User: The target is CheW, a bacterial chemotaxis adaptor protein, here from a gammaproteobacterium.

Target sequence: MTERVTEIYSLLVPLVDARLIIPRGCVAEVIGFQAPSEMTGAPPWYIGTVPWNGKAVPLVSFEGACGQMIPPASGRSRIVILHCLGTRIEGGNFAIVSQGFPQLVRVSSDVLRPDNSRVFEERAPVICQVRMVNETPLVPDLERLEEMIADETTITG

Starting 66-residue minibinder: MKTVEEFYKQFVQVFKFFLESPSENSSSSGEDSEEEERKLLIKAFRKMRALKKEMFKFEKEEKKKQ

Predicted structure:
């Protein structure tokens, strides 16, 4: 465990104008896009729910959660099911929409560099941007996104 | 003295840690290995989130000095 590791598995998840880098261990499954069951009164980035593994899994737009334009679904769209880091979401999973099939990449720790060329708002579900040779993917703040989802699903009459 | 650039270096250090999770280390059943990997990922993301909060506190304090 404490020994040096030279290459690491992650997924590059395509968005409209960015890519997310997510450790493989955070990803439960990538499935084809299907129309979600919509939630009345939810903000636009909280698209709805999709059936997966016998449960209804929240589906969100990462771009929308960042306050950006929500891309329309297309034939390239996919649903990336993630394992929750926290316990706020019932069932332990949520999902994001990607604009293409995520790529599995082996990332050498020697090629990862800090990249502070972009500014992100404190409440945005982004930790930082990193540099990988010719790419600058975003590291998502997954637990922040889970909180945003949980806050919107906590409805009491 | 901390700077925004120093926080970004720390983000990368933590991110490298969770990218180095032992996915190829199958010394036992898959359940035990997956649980250990998830514990490491949770710890790494929470450390990065704590650093993010520290960075924004630092930026707010620097703005007050102007």
């Amino acid at each position: 465990m404490t020994e040096r590791v030279t290459e690491i598995y992650s997924l590059l998840v395509p968005l409209v104008d960015a890519r997310l880098i997510i450790p493989r261990g955070c990803v439960a499954e990538v499935i084809g896009f299907q129309a979600p069951s919509e939630m009345t009164g939810a903000p636009p980035w909280y698209i709805g729910t999709v059936p997966w593994n016998g449960k209804a899994v929240p589906l969100v737009s990462f771009e929308g959660a960042c306050g950006q334009m929500i891309p329309p679904a297309s034939g390239r769209s996919r649903i990336v099911i993630l394992h929750c880091l926290g316990t706020r979401i019932e069932g332990g999973n949520f999902a994001i929409v990607s604009q293409g099939f995520p790529q599995l990449v082996r990332v050498s720790s020697d090629v990862l560099r800090p990249d502070n060329s972009r500014v992100f708002e404190e409440r945005a579900p982004v930790i930082c941007q990193v540099r990988m040779v010719n790419e600058t993917p975003l590291v998502p703040d997954l637990e922040r996104l889970e909180e945003m989802i949980a806050d919107e699903t906590t409805i009491t009459g | 003295m901390k700077t925004v650039e120093e926080f970004y270096k720390q983000f990368v250090q933590v991110f490298k840690f969770f990218l180095e999770s032992p996915s190829e280390n199958s010394s036992s059943s898959g359940e035990d290995s997956e649980e250990e990997e998830r514990k490491l990922l949770i710890k790494a993301f929470r450390k990065m989130r704590a650093l993010k909060k520290e960075m924004f506190k630092f930026e707010k304090e620097e703005k007050k000095k102007q």

What is the binding site like?

Reply: The binder's two helices cover a hydrophobic patch that includes the target's Ile21, Pro23, Leu85, Leu112, Ile127 and Val139. Beside it lie the target's acidic Glu122, Asp141, Glu143 and Glu147. All structures and binding changes here are computational predictions, not observations. Each design mutates the parent, meaning the best binder so far.

User: In the first helix, binder Tyr8 packs against target Asp115, Asn116 and Cys128 and hydrogen-bonds to the Arg118 backbone. Would Y8E strengthen the predicted grip?

Reply: No, it weakens the modelled grip. Glutamate keeps only target Asn116. Although binder Leu19 gains a contact with target Val107, that probably cannot replace the ring's packing and the hydrogen bond.

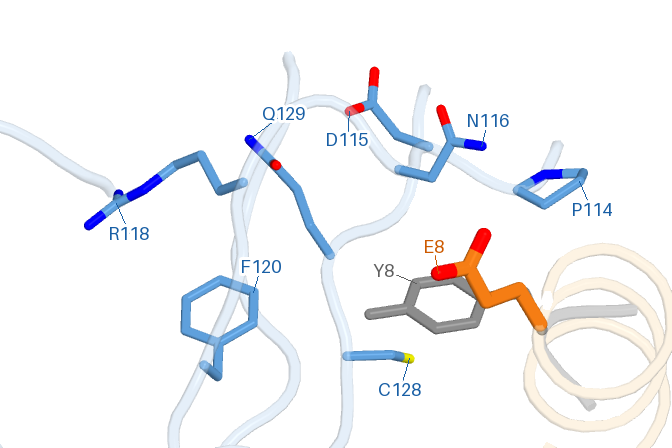
Y8E near target Asp115, Asn116, Arg118 and Cys128, with the old side chain gray, the new one orange and target residues blue. These views use one predicted model apiece and draw its polar contacts as dashes; the text follows the consensus of the predictions, so the two can differ.

User: In the second helix, binder Phe45 rests on target Pro23, Leu85 and Leu142, and binder Phe56 on target Glu121 and Glu122. Is F45H+F56I predicted to bind more strongly than the parent?

Reply: No, far more weakly. His45 leaves target Pro23, adds Ile127, Asp141 and Glu143, and hydrogen-bonds to the Leu142 backbone. Ile56 keeps the old contacts, while binder Lys52 loses its salt bridge to target Asp141. A polar ring may suit this greasy patch poorly, though neither mutation is isolated.

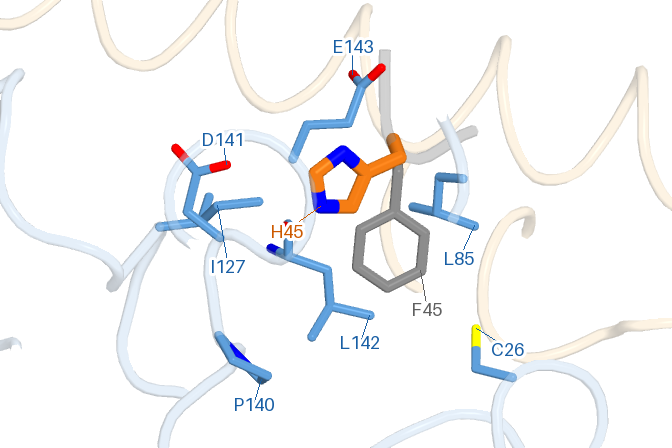
F45H beside target Leu85, Ile127, Asp141, Leu142 and Glu143.

User: Next to Phe45, binder Arg46 packs against target Glu143 and forms a salt bridge with it. Is predicted binding worse or better with F45L+R46K?

Reply: Much worse. Leu45 reaches only target Leu85, and Lys46 keeps the salt bridge without the packing. The smaller leucine probably underfills the patch, but either mutation could contribute.

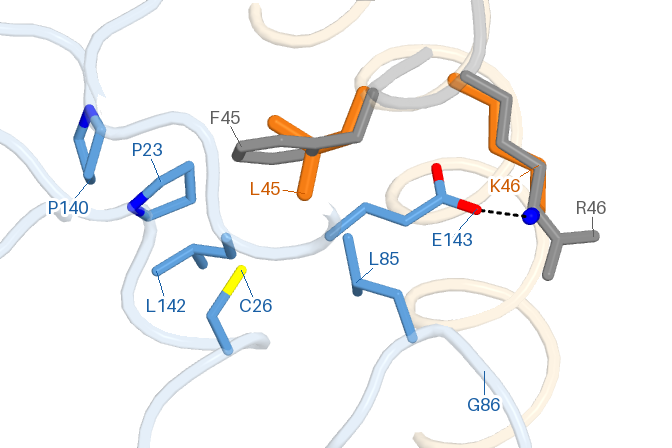
F45L+R46K near target Pro23, Leu85, Leu142 and Glu143.

User: Binder Ala50 has no lasting target contact, while Phe56 lies against the target's glutamate pair. Is A50K+F56I a stronger or weaker binder than the parent?

Reply: Weaker, the model predicts. Lys50 finds no partner, and Ile56 touches only target Glu122. Binder Lys52 gains a hydrogen bond to the target's Glu121 backbone but loses its Asp141 salt bridge, and binder Lys60 loses its bridge to target Glu122. Both F56I designs disturb Lys52, hinting that the ring helps seat this end of the helix.

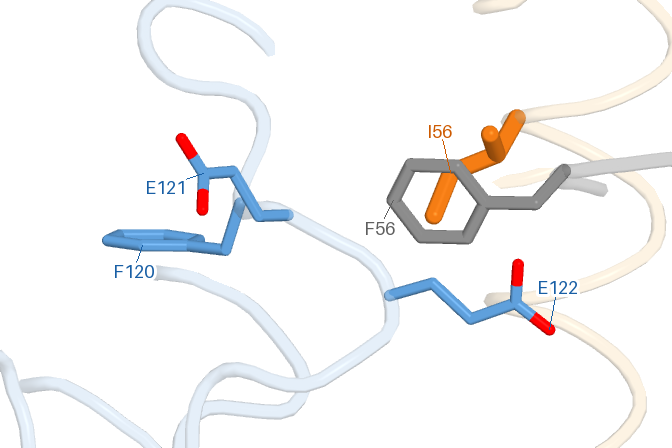
F56I beside target Phe120, Glu121 and Glu122.

User: Binder Leu41 sits on target Pro23 and Gly25, and binder Met48 on target Ile127 and Val139. Is L41Y+M48L a favourable change?

Reply: No, it is predicted to be unfavourable. Tyr41 hydrogen-bonds to the target's Gly25 backbone and touches Cys26 but leaves Pro23, while Leu48 loses target Val139. The lost hydrophobic packing may outweigh the new bond, though each mutation's share is unknown.

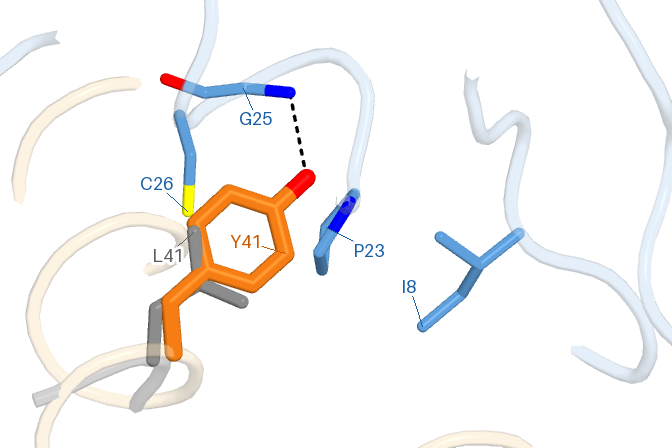
L41Y near target Pro23, Gly25 and Cys26.

User: Binder Arg38 leans on target His83 and hydrogen-bonds to the Cys84 backbone. Would R38T tighten the modelled hold?

Reply: No, the predicted hold loosens. Threonine makes no lasting target contact, probably because it is too short to reach the backbone that arginine binds.

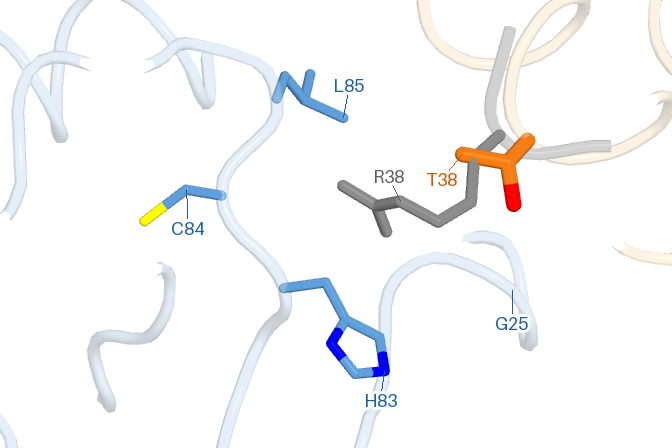
R38T near target His83, Cys84 and Leu85.

User: Binder Phe11, in the first helix, packs against target Ile127 and Cys128. Is F11W expected to bind more strongly than the parent?

Reply: No, more weakly. Tryptophan keeps the same partners, but binder Val12 loses target Leu112 as binder Leu19 gains target Val107. The larger ring may nudge the helix out of its fit.

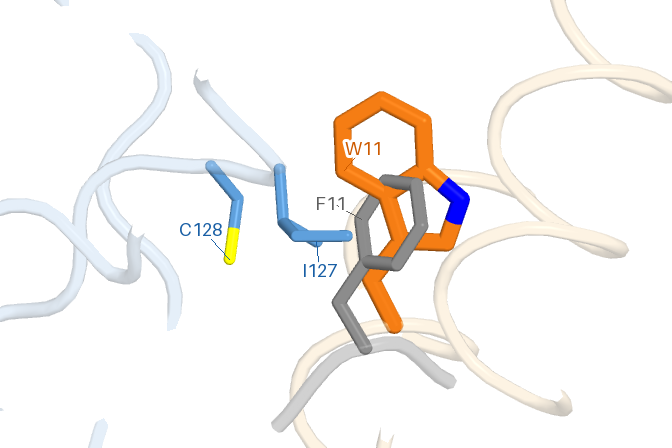
F11W beside target Ile127 and Cys128.

User: Binder Tyr8 and Arg38 hydrogen-bond to the target backbone at Arg118 and Cys84, respectively. Is computed binding worse or better with Y8F+R38G?

Reply: Worse. Phe8 preserves the packing and adds target Val119, but the hydrogen bond goes with the hydroxyl. Gly38 has no lasting contact. Shortening Arg38 already hurts alone, so the hydroxyl's own worth remains uncertain.

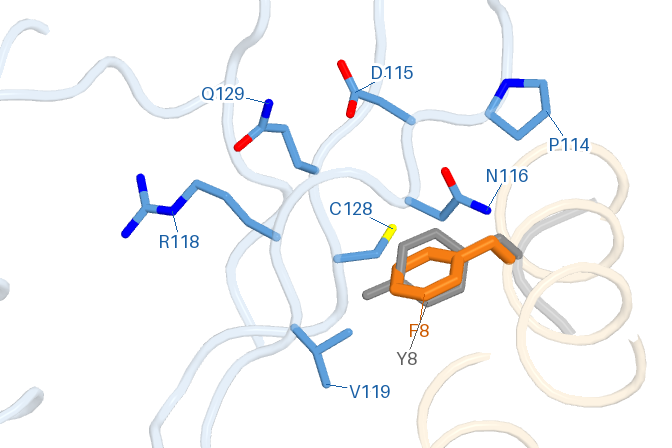
Y8F near target Asp115, Asn116, Arg118, Val119 and Cys128.

User: Binder Ile42 touches target Leu85. Binder Arg49 packs against target Asp141 and Arg144 and forms salt bridges with Asp141 and Glu147. Is I42R+R49K stronger or weaker than the parent?

Reply: Far weaker in the prediction, with no reliable binding pose from which to read contacts. Arg42 would put charge against a leucine, and lysine may not span the acids as arginine's broad guanidinium group does. Either could be responsible.

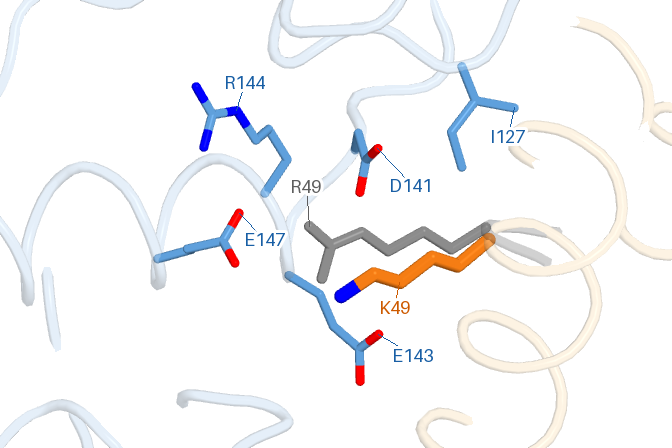
R49K near target Asp141, Arg144 and Glu147.

User: Glu20, in the binder's loop, only grazes target Ile8 and Ser109. Is E20V favourable for binding?

Reply: Yes, the prediction is favourable, and E20V becomes the parent. Valine merely brushes target Val5 and Thr6, so the contacts do not explain the gain. Removing a charge beside nonpolar residues may help.

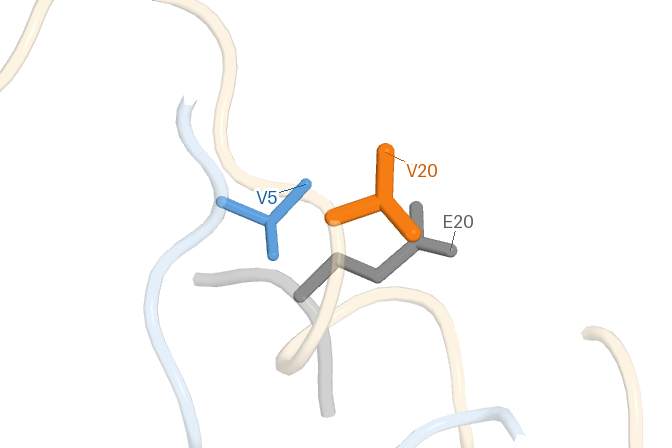
E20V near target Val5, with the old binder laid onto the new pose.

User: Its neighbour, binder Ser21, lightly touches target Arg4, Val5 and Thr6. Would S21Q strengthen the grip?

Reply: No, predicted binding stays roughly where it was, and the parent is unchanged. Glutamine has no lasting target contact, suggesting that serine's contacts contribute little.

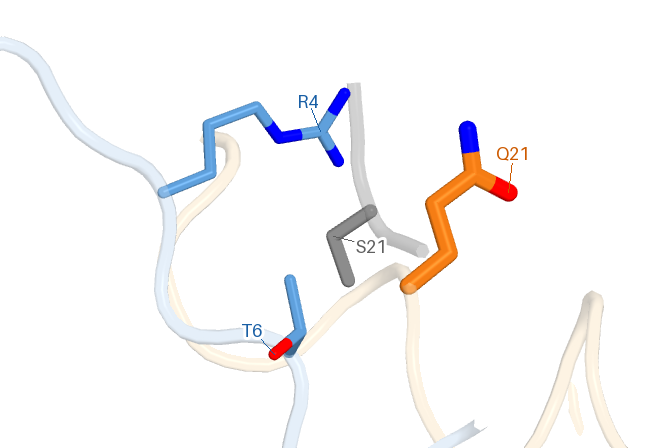
S21Q near target Arg4 and Thr6.

User: In this parent, binder Val20 skims target Val5 and Thr6, and binder Arg38 hydrogen-bonds to the target's Cys84 backbone. Is V20E+R38L a stronger binder?

Reply: No, it is modelled as weaker. Glu20 packs against target Ser109 and hydrogen-bonds to it, while Leu38 touches target His83 without the backbone bond. Undoing a helpful mutation and removing the arginine probably both cost something.

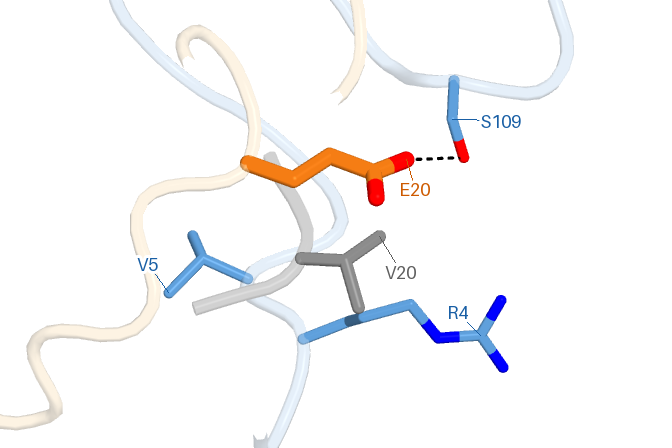
V20E near target Arg4, Val5 and Ser109.

User: Binder Tyr8 now touches target Val119 alongside its original partners, and Arg38 still binds the target's Cys84 backbone. Is predicted binding worse or better with Y8L+R38F?

Reply: Worse. Leu8 keeps only target Asn116, and Phe38 packs against target His83 and Leu85. Binder Lys9 and Leu41 also lose target Pro114 and Cys26, respectively. Neither new side chain can hydrogen-bond, and hydrophobic bulk apparently does not compensate.

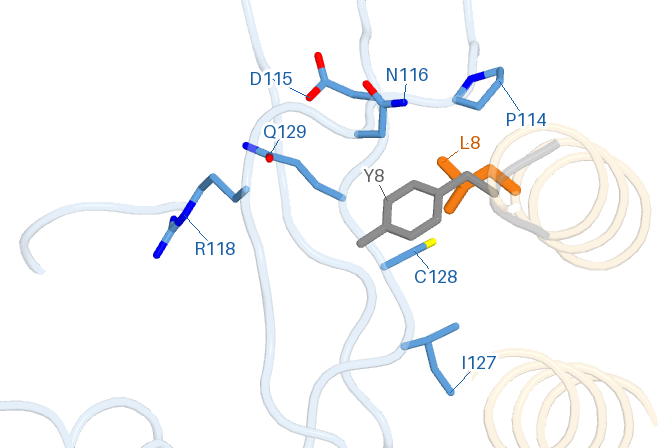
Y8L near target Asp115, Asn116, Arg118 and Cys128.

User: Binder Phe45 covers target Pro23, Leu85 and Leu142. Binder Lys52 hydrogen-bonds to the target backbone at Glu122, Ala124 and Val126, packs against Glu122 and Ile127, and forms a salt bridge with Asp141. Is F45W+K52L stronger or weaker than the parent?

Reply: It is predicted to be far weaker, and the model cannot place it with confidence. Tryptophan may crowd the patch, and leucine cannot make lysine's polar bonds, but the two effects cannot be separated.

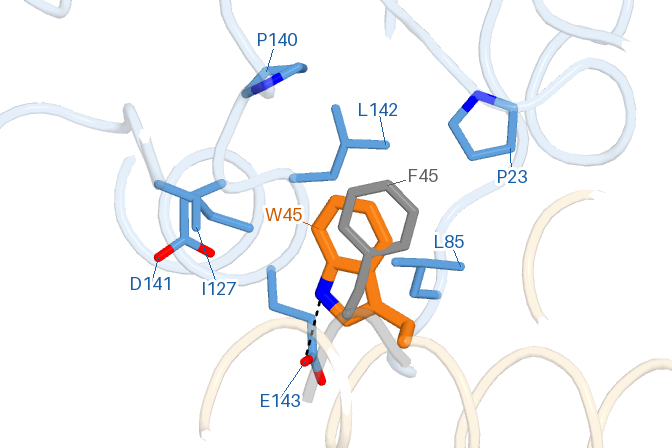
F45W near target Pro23, Leu85 and Leu142.

User: Is K52E alone, at that lysine between the target's backbone and Asp141, a favourable change?

Reply: No, it is strongly unfavourable in the model, again without a dependable pose. Backbone carbonyls and an aspartate welcome a positively charged hydrogen-bond donor and would likely repel glutamate. That also fits the design containing K52L.

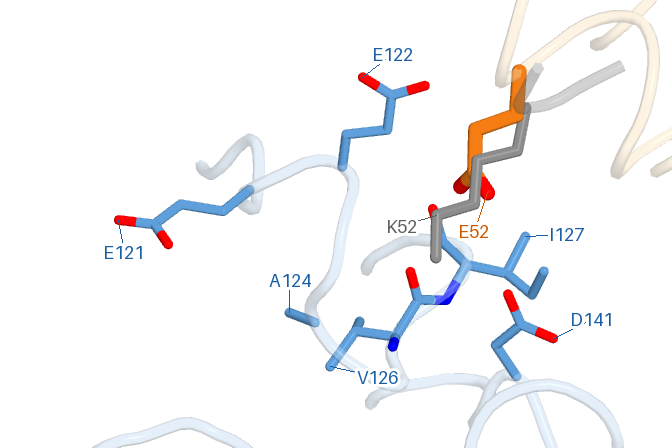
K52E near target Glu122, Ala124, Val126 and Asp141, with the variant laid onto the earlier design's pose.

User: Ser23, in the binder's loop, has no persistent target contact. Would S23A strengthen the grip?

Reply: No, computed binding is about the same, so the parent stays. Alanine also sits clear of the target, which probably explains the indifference.

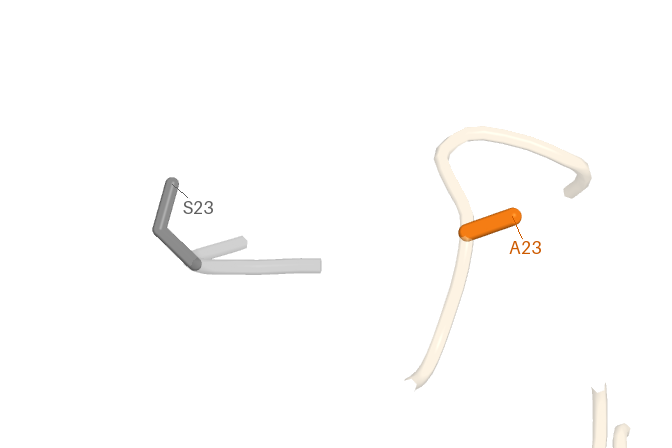
S23A, with the old binder laid onto the new pose and no target residue close enough to draw.

User: Binder Ser21 grazes target Arg4, Val5 and Thr6, and binder Phe56 packs against target Glu121 and Glu122. Is S21E+F56N predicted to be stronger than the parent?

Reply: No, weaker. Glu21 just brushes target Arg4, Asn56 keeps only target Glu122, and binder Lys60 loses its salt bridge there. Since position 21 tolerates glutamine, losing the ring is the likelier cause, though the added charge could matter.

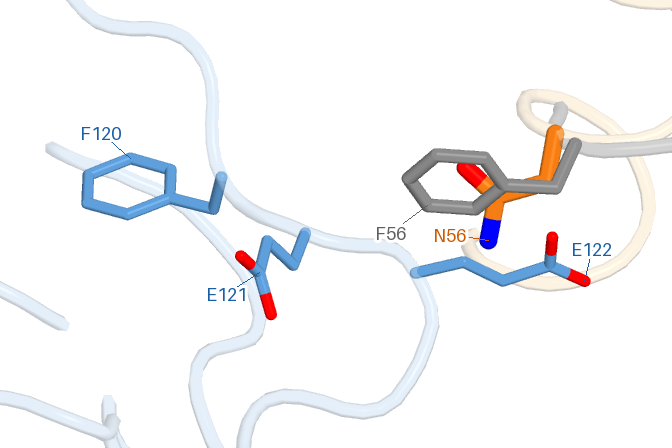
F56N beside target Phe120, Glu121 and Glu122.

User: Binder Glu36 and Glu59, both in the second helix, make no lasting target contact. Is predicted binding worse or better with E36K+E59I?

Reply: Better, so both mutations are kept. Lys36 stays clear of the target, Ile59 brushes target Val119, and binder Phe56 trades target Glu121 for Val119. A small hydrophobic cluster may help, as may less negative charge near an acidic target. Neither mutation can claim the gain alone.

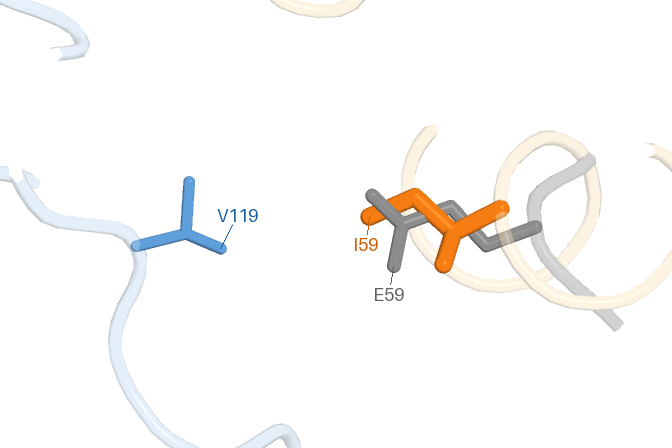
E59I beside target Val119.

User: Which design is best overall?

Reply: The one carrying E20V+E36K+E59I, which is predicted to bind far better than the start. Its interface is modelled with confidence, and there binder Val20 packs against target Ser109.

Final sequence: MKTVEEFYKQFVQVFKFFLVSPSENSSSSGEDSEEKERKLLIKAFRKMRALKKEMFKFIKEEKKKQ

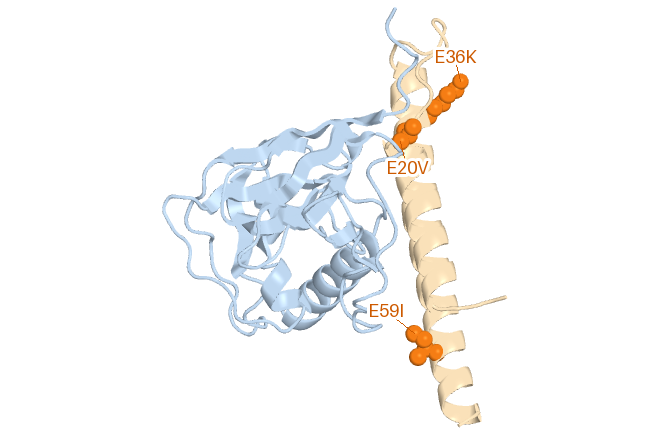
The final complex, with the target pale blue, the binder pale orange and side chains that differ from the start as orange spheres.

User: What does this target want from a binder?

Reply: The predictions favour hydrophobic packing flanked by long, positively charged side chains. The clearest evidence comes from single mutations. Binder Lys52 supplies a positive donor to target Asp141 and the nearby backbone, and Arg38 reaches the target's Cys84 backbone. Binder Tyr8 offers a ring and a hydrogen bond to the target's Asp115 to Val119 loop, while phenylalanine suits position 11 better than tryptophan.

Paired mutations suggest, less firmly, keeping binder Phe45, Leu41, Ile42 and Met48 on the hydrophobic patch, Arg46 and Arg49 facing the target's acids, and Phe56 beside target Glu122. Binder Val12, Phe15 and Lys16 also contact the target but are untested.

The modelled gains come from replacing peripheral binder glutamates, with valine at 20 and with lysine at 36 plus isoleucine at 59, while loop positions 21 and 23 tolerate modest changes. The predictions argue against acids at binder positions 8 and 52, resizing the core phenylalanines, and trading hydrogen bonds to the target backbone for hydrophobic bulk.